# Editing a nanobody against a bacterial AraC/XylS-type protein

The target was a bacterial HTH araC/xylS-type domain-containing protein.

Target sequence: MNPVQKALWFVEGHLQNDLSLESIAAACHVSPYHLTRAFAATMGLSLMRYVRARRLSEAAQRLAAGADDILTIALDYQYGSHEAFTRAFRERFERTPEQVRAQGYLAELSLKD

Starting nanobody, numbered sequentially along its chain: QVQLQESGGGLVQPGGSLRLSCAASGSIASANMVGWYRQAPGKQREPVAISFLIVGEMYAEPVKGRFTISRDNAQNKVYLQMNSLKPEDTAVYYCWLPGLDLYTQSWGQGTQVTVSS

The two are predicted to dock like this:
Amino acid sequence: MNPVQKALWFVEGHLQNDLSLESIAAACHVSPYHLTRAFAATMGLSLMRYVRARRLSEAAQRLAAGADDILTIALDYQYGSHEAFTRAFRERFERTPEQVRAQGYLAELSLKD
Amino acid sequence: QVQLQESGGGLVQPGGSLRLSCAASGSIASANMVGWYRQAPGKQREPVAISFLIVGEMYAEPVKGRFTISRDNAQNKVYLQMNSLKPEDTAVYYCWLPGLDLYTQSWGQGTQVTVSS
Repeated sequence: MNPVQKALWFVEGHLQNDLSLESIAAACHVSPYHLTRAFAATMGLSLMRYVRARRLSEAAQRLAAGADDILTIALDYQYGSHEAFTRAFRERFERTPEQVRAQGYLAELSLKD
Repeated sequence: QVQLQESGGGLVQPGGSLRLSCAASGSIASANMVGWYRQAPGKQREPVAISFLIVGEMYAEPVKGRFTISRDNAQNKVYLQMNSLKPEDTAVYYCWLPGLDLYTQSWGQGTQVTVSS
């Protein structure tokens, strides 16, 4: 079985769990070194960048749907604090978690040129 | 922004079959990923089947051999054929299409599947 397929599936089912290169590699029965190389060669981006992107996307969806507690979302996706989550979120979406929640949808979450 | 609309859910007896359909408002031909998730009452939404453009299709263990994801790029539709349905398959099923940058994504509103005698 392709280790990149295993890693993608494992990540998609465990976004709210502790995910590290080591834990993903162990779940895929390959070394961290092999997984890192195979994932980047196949997907064109690093495994942990994929994880971060997917977590932020899921967090944005929950916020747009009206989630109450931003700290709970941050902890669910393994950020150590509200501040760390807000920084990562804002860097990517150019909006704060509070702004996305208030807007109530993801339209116009543009990274404009 | 692509909008997604699911259909084909309903009430079915154990052992029965359903085919879910997801209509996309735009092209899905170049989408790297498209998939189906489900959410049972009181549980978190979980992946059921994902079609990866480059690496093929993946399925959750409980549905392997029973469910088949497919695309119709000409009609911009994604399907989930569900055979040999079991009560534990009862959930709202959502169609999913992530954007090219992985940070934007589209979800349908969901279609209820209930498997009960």

All structures and binding outcomes here were computed, and none was measured.

## 1. Y59M

With Y59M, the binder was predicted to hold the target about as tightly as before. Its CDR2 residue Tyr59 only grazed target Trp9, as did the methionine, so losing the ring probably cost little. A salt bridge appeared between binder Asp101 and target Arg92 without evident benefit. The starting design remained the incumbent, the best so far.

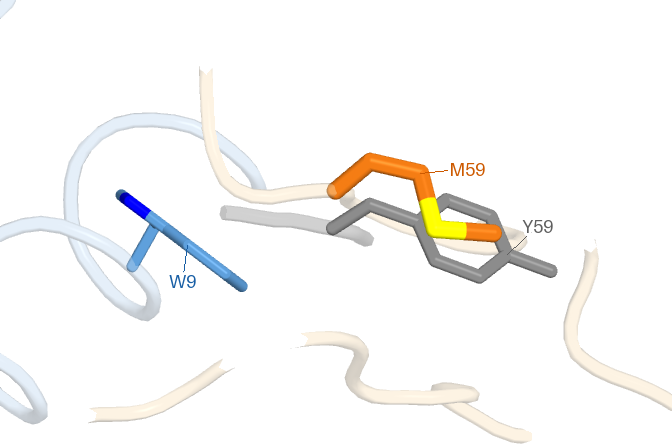
Y59M beside target Trp9, with the old side chain in gray, the new one in orange and the target residue in blue. Here and below, any dashes link polar atoms that lie close in one sampled model; only those that persist from model to model count as bonds in the text.

## 2. Y59L

Adopting Y59L would only have matched the incumbent in predicted binding, so it was set aside. Leucine brushed target Trp9 just as tyrosine had, again suggesting a position too peripheral for side-chain shape to matter much.

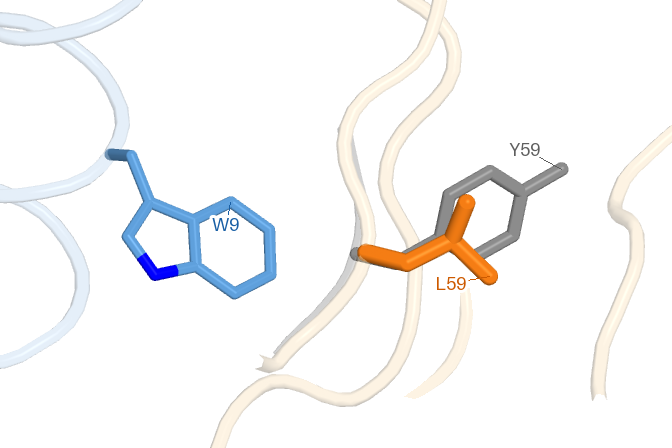
Y59L beside target Trp9.

## 3. G56L and Y103L

For G56L with Y103L, the computed change in binding was a decrease, and both were dropped. Binder Gly56 had skimmed target Gln5. In CDR3, Tyr103 had rested against target Ala53, Leu56, Arg92 and Phe93, with a backbone hydrogen bond to Ser57. This design could not be placed reliably, so its contacts were unknown. Leucine may have covered less of that patch than the aromatic ring, or CDR2 may have needed glycine's flexibility.

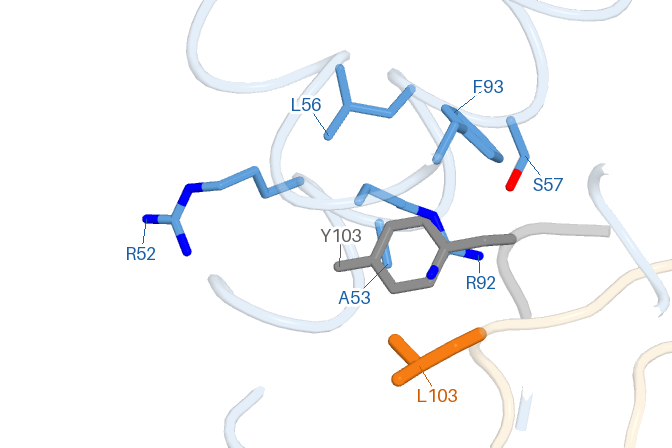
Y103L with target Arg52, Ala53, Leu56, Ser57, Arg92 and Phe93.

## 4. W96L

W96L seemed to leave the modelled affinity higher, and this design became the incumbent. In CDR3, Trp96 had leaned on target Arg54, which the smaller leucine hardly reached. Elsewhere, binder Gln1, Met33 and Phe52 gained contact with target Tyr105, Glu12 and Met43 respectively, while binder Leu102 left target Ala53. Removing a bulky ring may have let other parts of the binder settle closer.

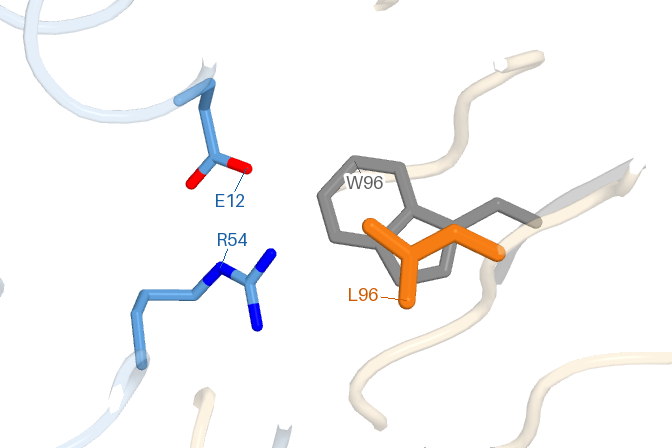
W96L with target Glu12 and Arg54.

## 5. P98L

Carrying P98L, the binder was predicted to bind better than the incumbent, and replaced it. Pro98 in CDR3 had made no lasting contact, whereas leucine lay against target Arg54. Arginine's hydrocarbon stem offers a surface for nonpolar side chains, which may explain the gain. Binder Gln1, Met33 and Ile54 meanwhile lost their packing with target Tyr105, Glu12 and Met43.

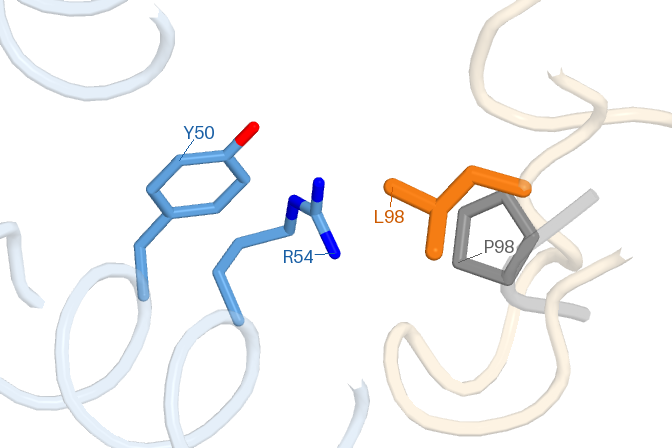
P98L with target Tyr50 and Arg54.

## 6. F52E, Y59N and Q105F

With F52E, Y59N and Q105F, the binder appeared to bind less tightly in the prediction, and the incumbent stayed. Binder Gln105 had hydrogen-bonded to target Arg54, Ser57, Glu58 and Gln61. Phenylalanine, whose ring cannot make those bonds, instead met target Ser57, Ala60, Phe93 and Leu106.

Binder position 52 traded target Leu8 and Tyr50 for Met43, placing a charge beside a nonpolar residue, while Asn59 stayed at the fringe of target Trp9. Binder Leu98 also lost target Arg54. Both the missing hydrogen bonds and the new charge were plausible causes.

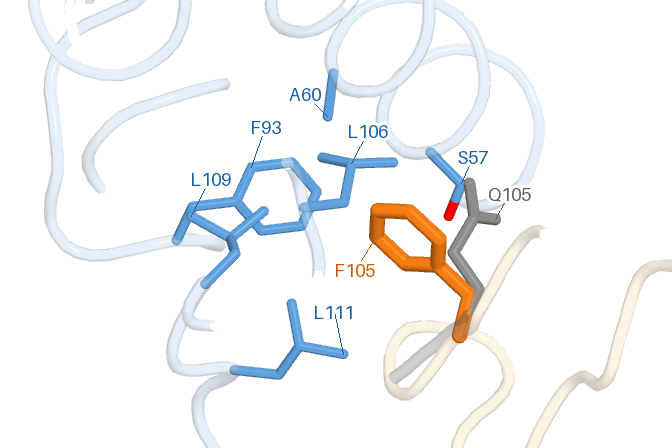
Q105F with target Ser57, Ala60, Phe93, Leu106, Leu109 and Leu111, the old binder laid onto the new pose.

## 7. V55L and T104I

Had V55L and T104I gone ahead, they would have displaced the better predicted binder, so neither was kept. Binder Leu55 preserved valine's contact and backbone hydrogen bond with target Gln5, and also reached Thr42. Binder Ile104 lost threonine's faint contact with target Ser57 and Ser110. The cost may have arisen elsewhere, since binder Phe52 left target Tyr50 and binder Gln105 lost its hydrogen bond to target Glu58.

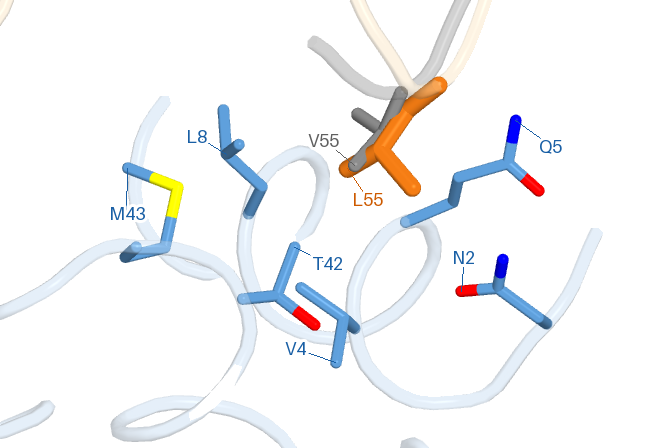
V55L with target Asn2, Val4, Gln5, Leu8, Thr42 and Met43.

## 8. V55S and Y103R

The computed result of V55S with Y103R was a large decrease in binding, and the pair was discarded. Binder Ser55 kept valine's interactions with target Gln5. Binder Tyr103 had lain against target Arg92 and Phe93, but arginine only brushed Arg92, possibly because like charges repel. Target Arg54 also lost its packing with binder Leu98 and its hydrogen bond with binder Gln105. This pointed toward Y103R, although the edits were not separated.

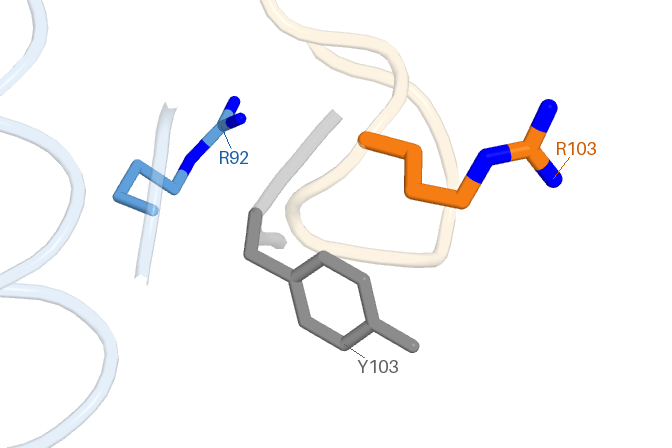
Y103R near target Arg92, the old binder laid onto the new pose.

## 9. I50K and M58F

Together, I50K and M58F seemed to leave predicted affinity far lower, and neither was retained. Binder Ile50 had sat against target Trp9 and Glu12, and binder Met58 against target Met1, Gln5 and Trp9. No dependable arrangement emerged for the new complex. Burying lysine's charge could have been costly despite the nearby glutamate, and a rigid ring might not have fitted where flexible methionine did.

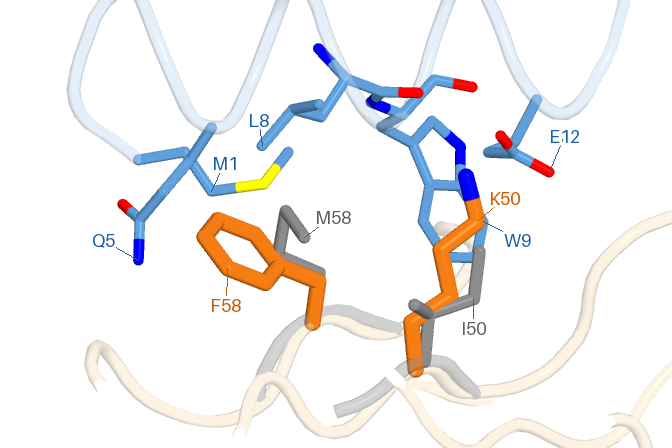
M58F and I50K with target Met1, Gln5, Leu8, Trp9 and Glu12, the variant laid onto the earlier design's pose.

## 10. M33R, I54V and D101T

Carrying M33R, I54V and D101T, the binder was expected to bind far worse than the incumbent, which stayed. Binder position 33 moved its glancing contact from target Glu12 to Tyr50, position 54 remained marginal near target Thr42, and position 101 still had no stable partner. Binder Phe52 lost target Tyr50, and hydrogen bonds around target Ser57 rearranged. These modest changes did not explain so large a drop.

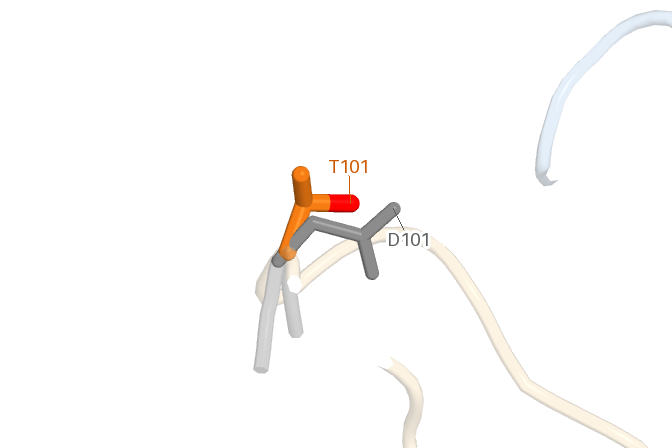
D101T, with no target residue close enough to be drawn.

## 11. E57K

With E57K, the modelled binder held on about as tightly, and the edit was not kept. Glutamate and lysine at this CDR2 position both merely skirted target Gln5, so the charge reversal apparently had little to act on.

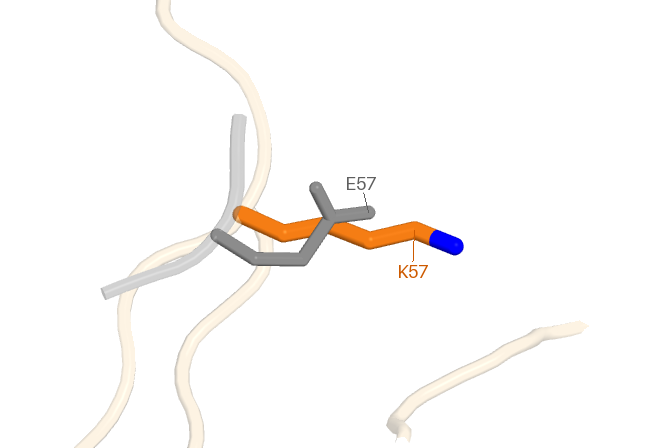
E57K, with no target residue near enough to be shown.

## 12. N32L, F52S and D101Q

Once N32L, F52S and D101Q went in, the incumbent was outperformed in predicted binding, and all three were carried forward. In CDR1, Asn32 had scarcely reached target Met43, but leucine nestled against both Met43 and Tyr50, a suitable setting for a nonpolar side chain. Binder Ser52 gave up phenylalanine's hold on target Leu8 and Tyr50, and binder Gln101 lightly met target Leu111.

The binder also shifted on the target. Its Val55 now covered target Leu8, and its Leu102 gained contact with target Leu111 and a backbone hydrogen bond to Ser57. In the framework, Tyr37 lost its hydrogen bond to target Glu12, and Arg45 its salt bridge to target Glu58. The new loop contacts presumably outweighed these losses, though this design alone could credit no single edit.

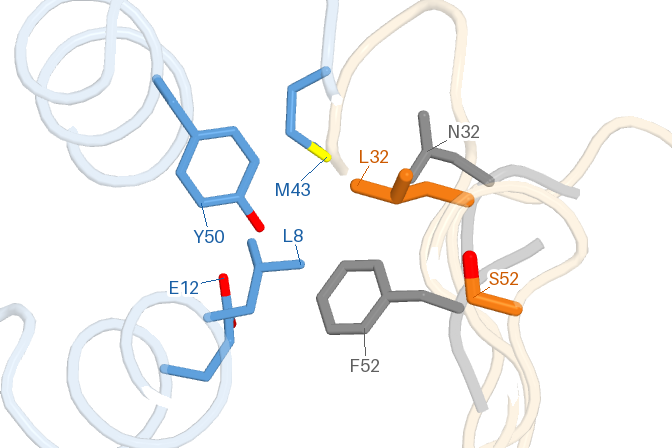
F52S and N32L with target Leu8, Glu12, Met43 and Tyr50.

## 13. Y59R and L96W

For Y59R with L96W, computed binding increased, giving a new incumbent. Binder Arg59, like tyrosine, only grazed target Trp9. Binder Leu96 had been left without a steady partner, and the restored tryptophan now lay against target Glu12 instead of its original partner, Arg54. Binder Glu57 gained a backbone hydrogen bond to target Gln5, while binder Gln105 traded packing against target Arg54 for a hydrogen bond to Glu58. The shifted pose may have made room for a ring that had earlier been unfavorable.

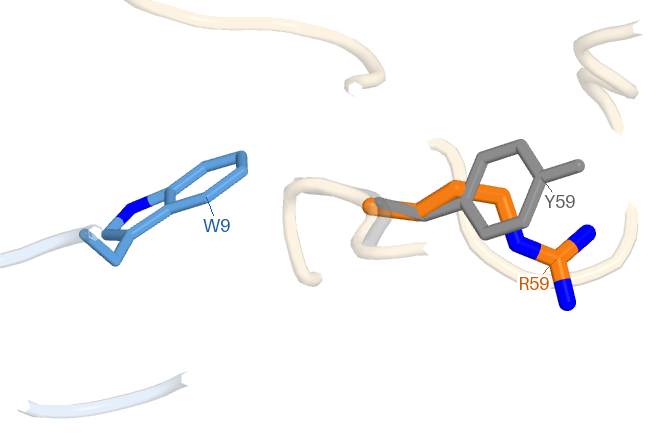
Y59R beside target Trp9.

## 14. L102M, Y103A and T104I

L102M, Y103A and T104I appeared to leave modelled affinity far lower, and were dropped. Binder Tyr103 had by then settled against target Tyr50, Ala53 and Arg54, whereas alanine offered only a backbone hydrogen bond to Ser57. Binder Met102 kept the backbone bonds to target Ser57 and Arg92 but swung from Leu111 to Leu45 and Tyr50. Binder position 104 exchanged target Gln61 for a faint touch on Leu106. Losing the ring was a likely contributor, though it was not tested alone.

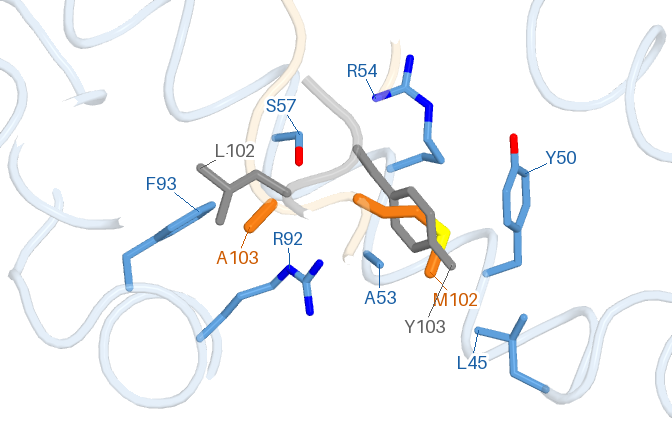
L102M and Y103A with target Leu45, Tyr50, Ala53, Arg54, Ser57, Arg92 and Phe93.

## 15. R59L

Carrying R59L, the binder was predicted to bind much like the incumbent, so Arg59 stayed. Both side chains just skimmed target Trp9. Binder Ile54 gained contact with target Thr42, and binder Gln105 lost its bond to target Glu58. The continued indifference of position 59 suggested that Trp96 had supplied the gain in design 13.

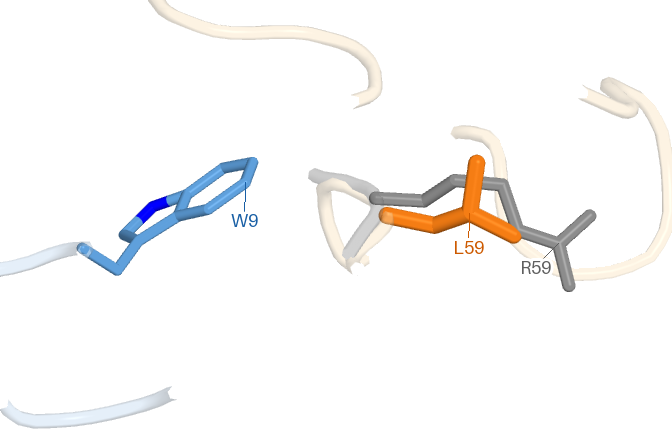
R59L beside target Trp9.

## 16. Q101D

With Q101D, the binder was computed to bind less tightly, and Gln101 was retained. Either residue made only slight contact with target Leu111. With aspartate, however, the neighboring binder Leu102 lost its packing against target Leu111 and its backbone hydrogen bonds to Ser57 and Arg92. Position 101 therefore seemed to act through the shape of CDR3, and this reversal suggested that D101Q had contributed in design 12.

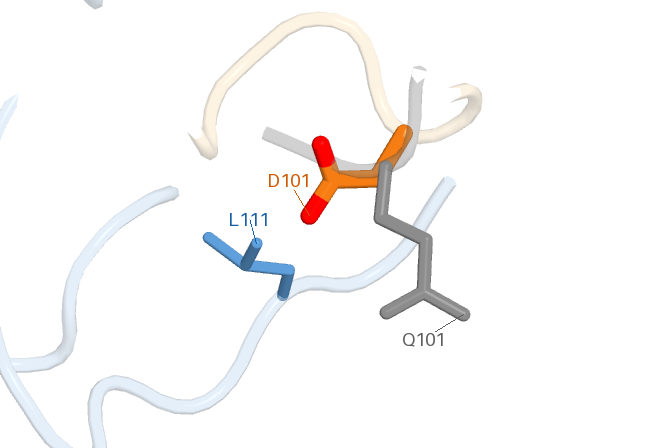
Q101D beside target Leu111.

## The resulting nanobody

Design 13 was the best overall, with far better predicted binding than the start and a confidently modelled interface. It carried N32L, F52S, Y59R, P98L and D101Q, with position 96 back at tryptophan.

Final sequence: QVQLQESGGGLVQPGGSLRLSCAASGSIASALMVGWYRQAPGKQREPVAISSLIVGEMRAEPVKGRFTISRDNAQNKVYLQMNSLKPEDTAVYYCWLLGLQLYTQSWGQGTQVTVSS

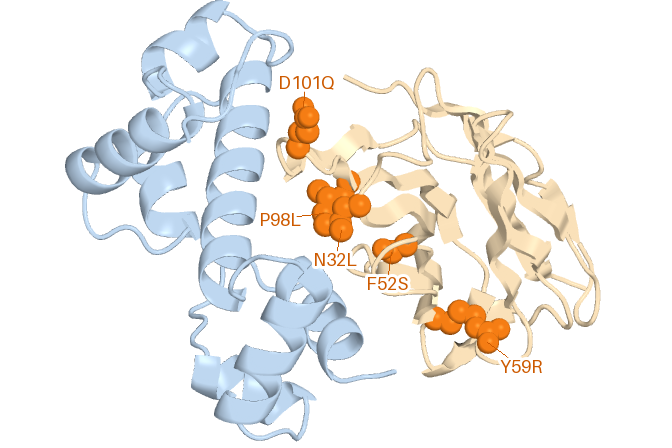
The whole final complex, with the target in pale blue, the binder in pale orange and side chains that differ from the start as orange spheres.

## What the target wanted from a binder

In CDR3, the predictions favored leucine at 98 against target Arg54, and tyrosine at 103 across target Tyr50, Ala53 and Arg54. Every design that replaced this tyrosine fared worse, although each carried other edits. Glutamine was preferred to aspartate at 101, apparently helping binder Leu102 keep its backbone bonds, and the best design retained polar Gln105 beside target Glu58 and Gln61.

Elsewhere, the favored design used nonpolar binder side chains: Leu32 against target Met43 and Tyr50, Val55 against target Leu8, and Ile50 and Met58 around target Trp9. The preferred size at binder position 96 seemed to depend on the pose, with leucine favored before the shift and tryptophan after it. Side-chain swaps at binder positions 57 and 59 made little difference on their own.

The predictions argued against combinations that put a charge at binder position 33, 50, 52 or 103, isoleucine at 104 or phenylalanine at 105, or that stripped the aromatic ring from 103.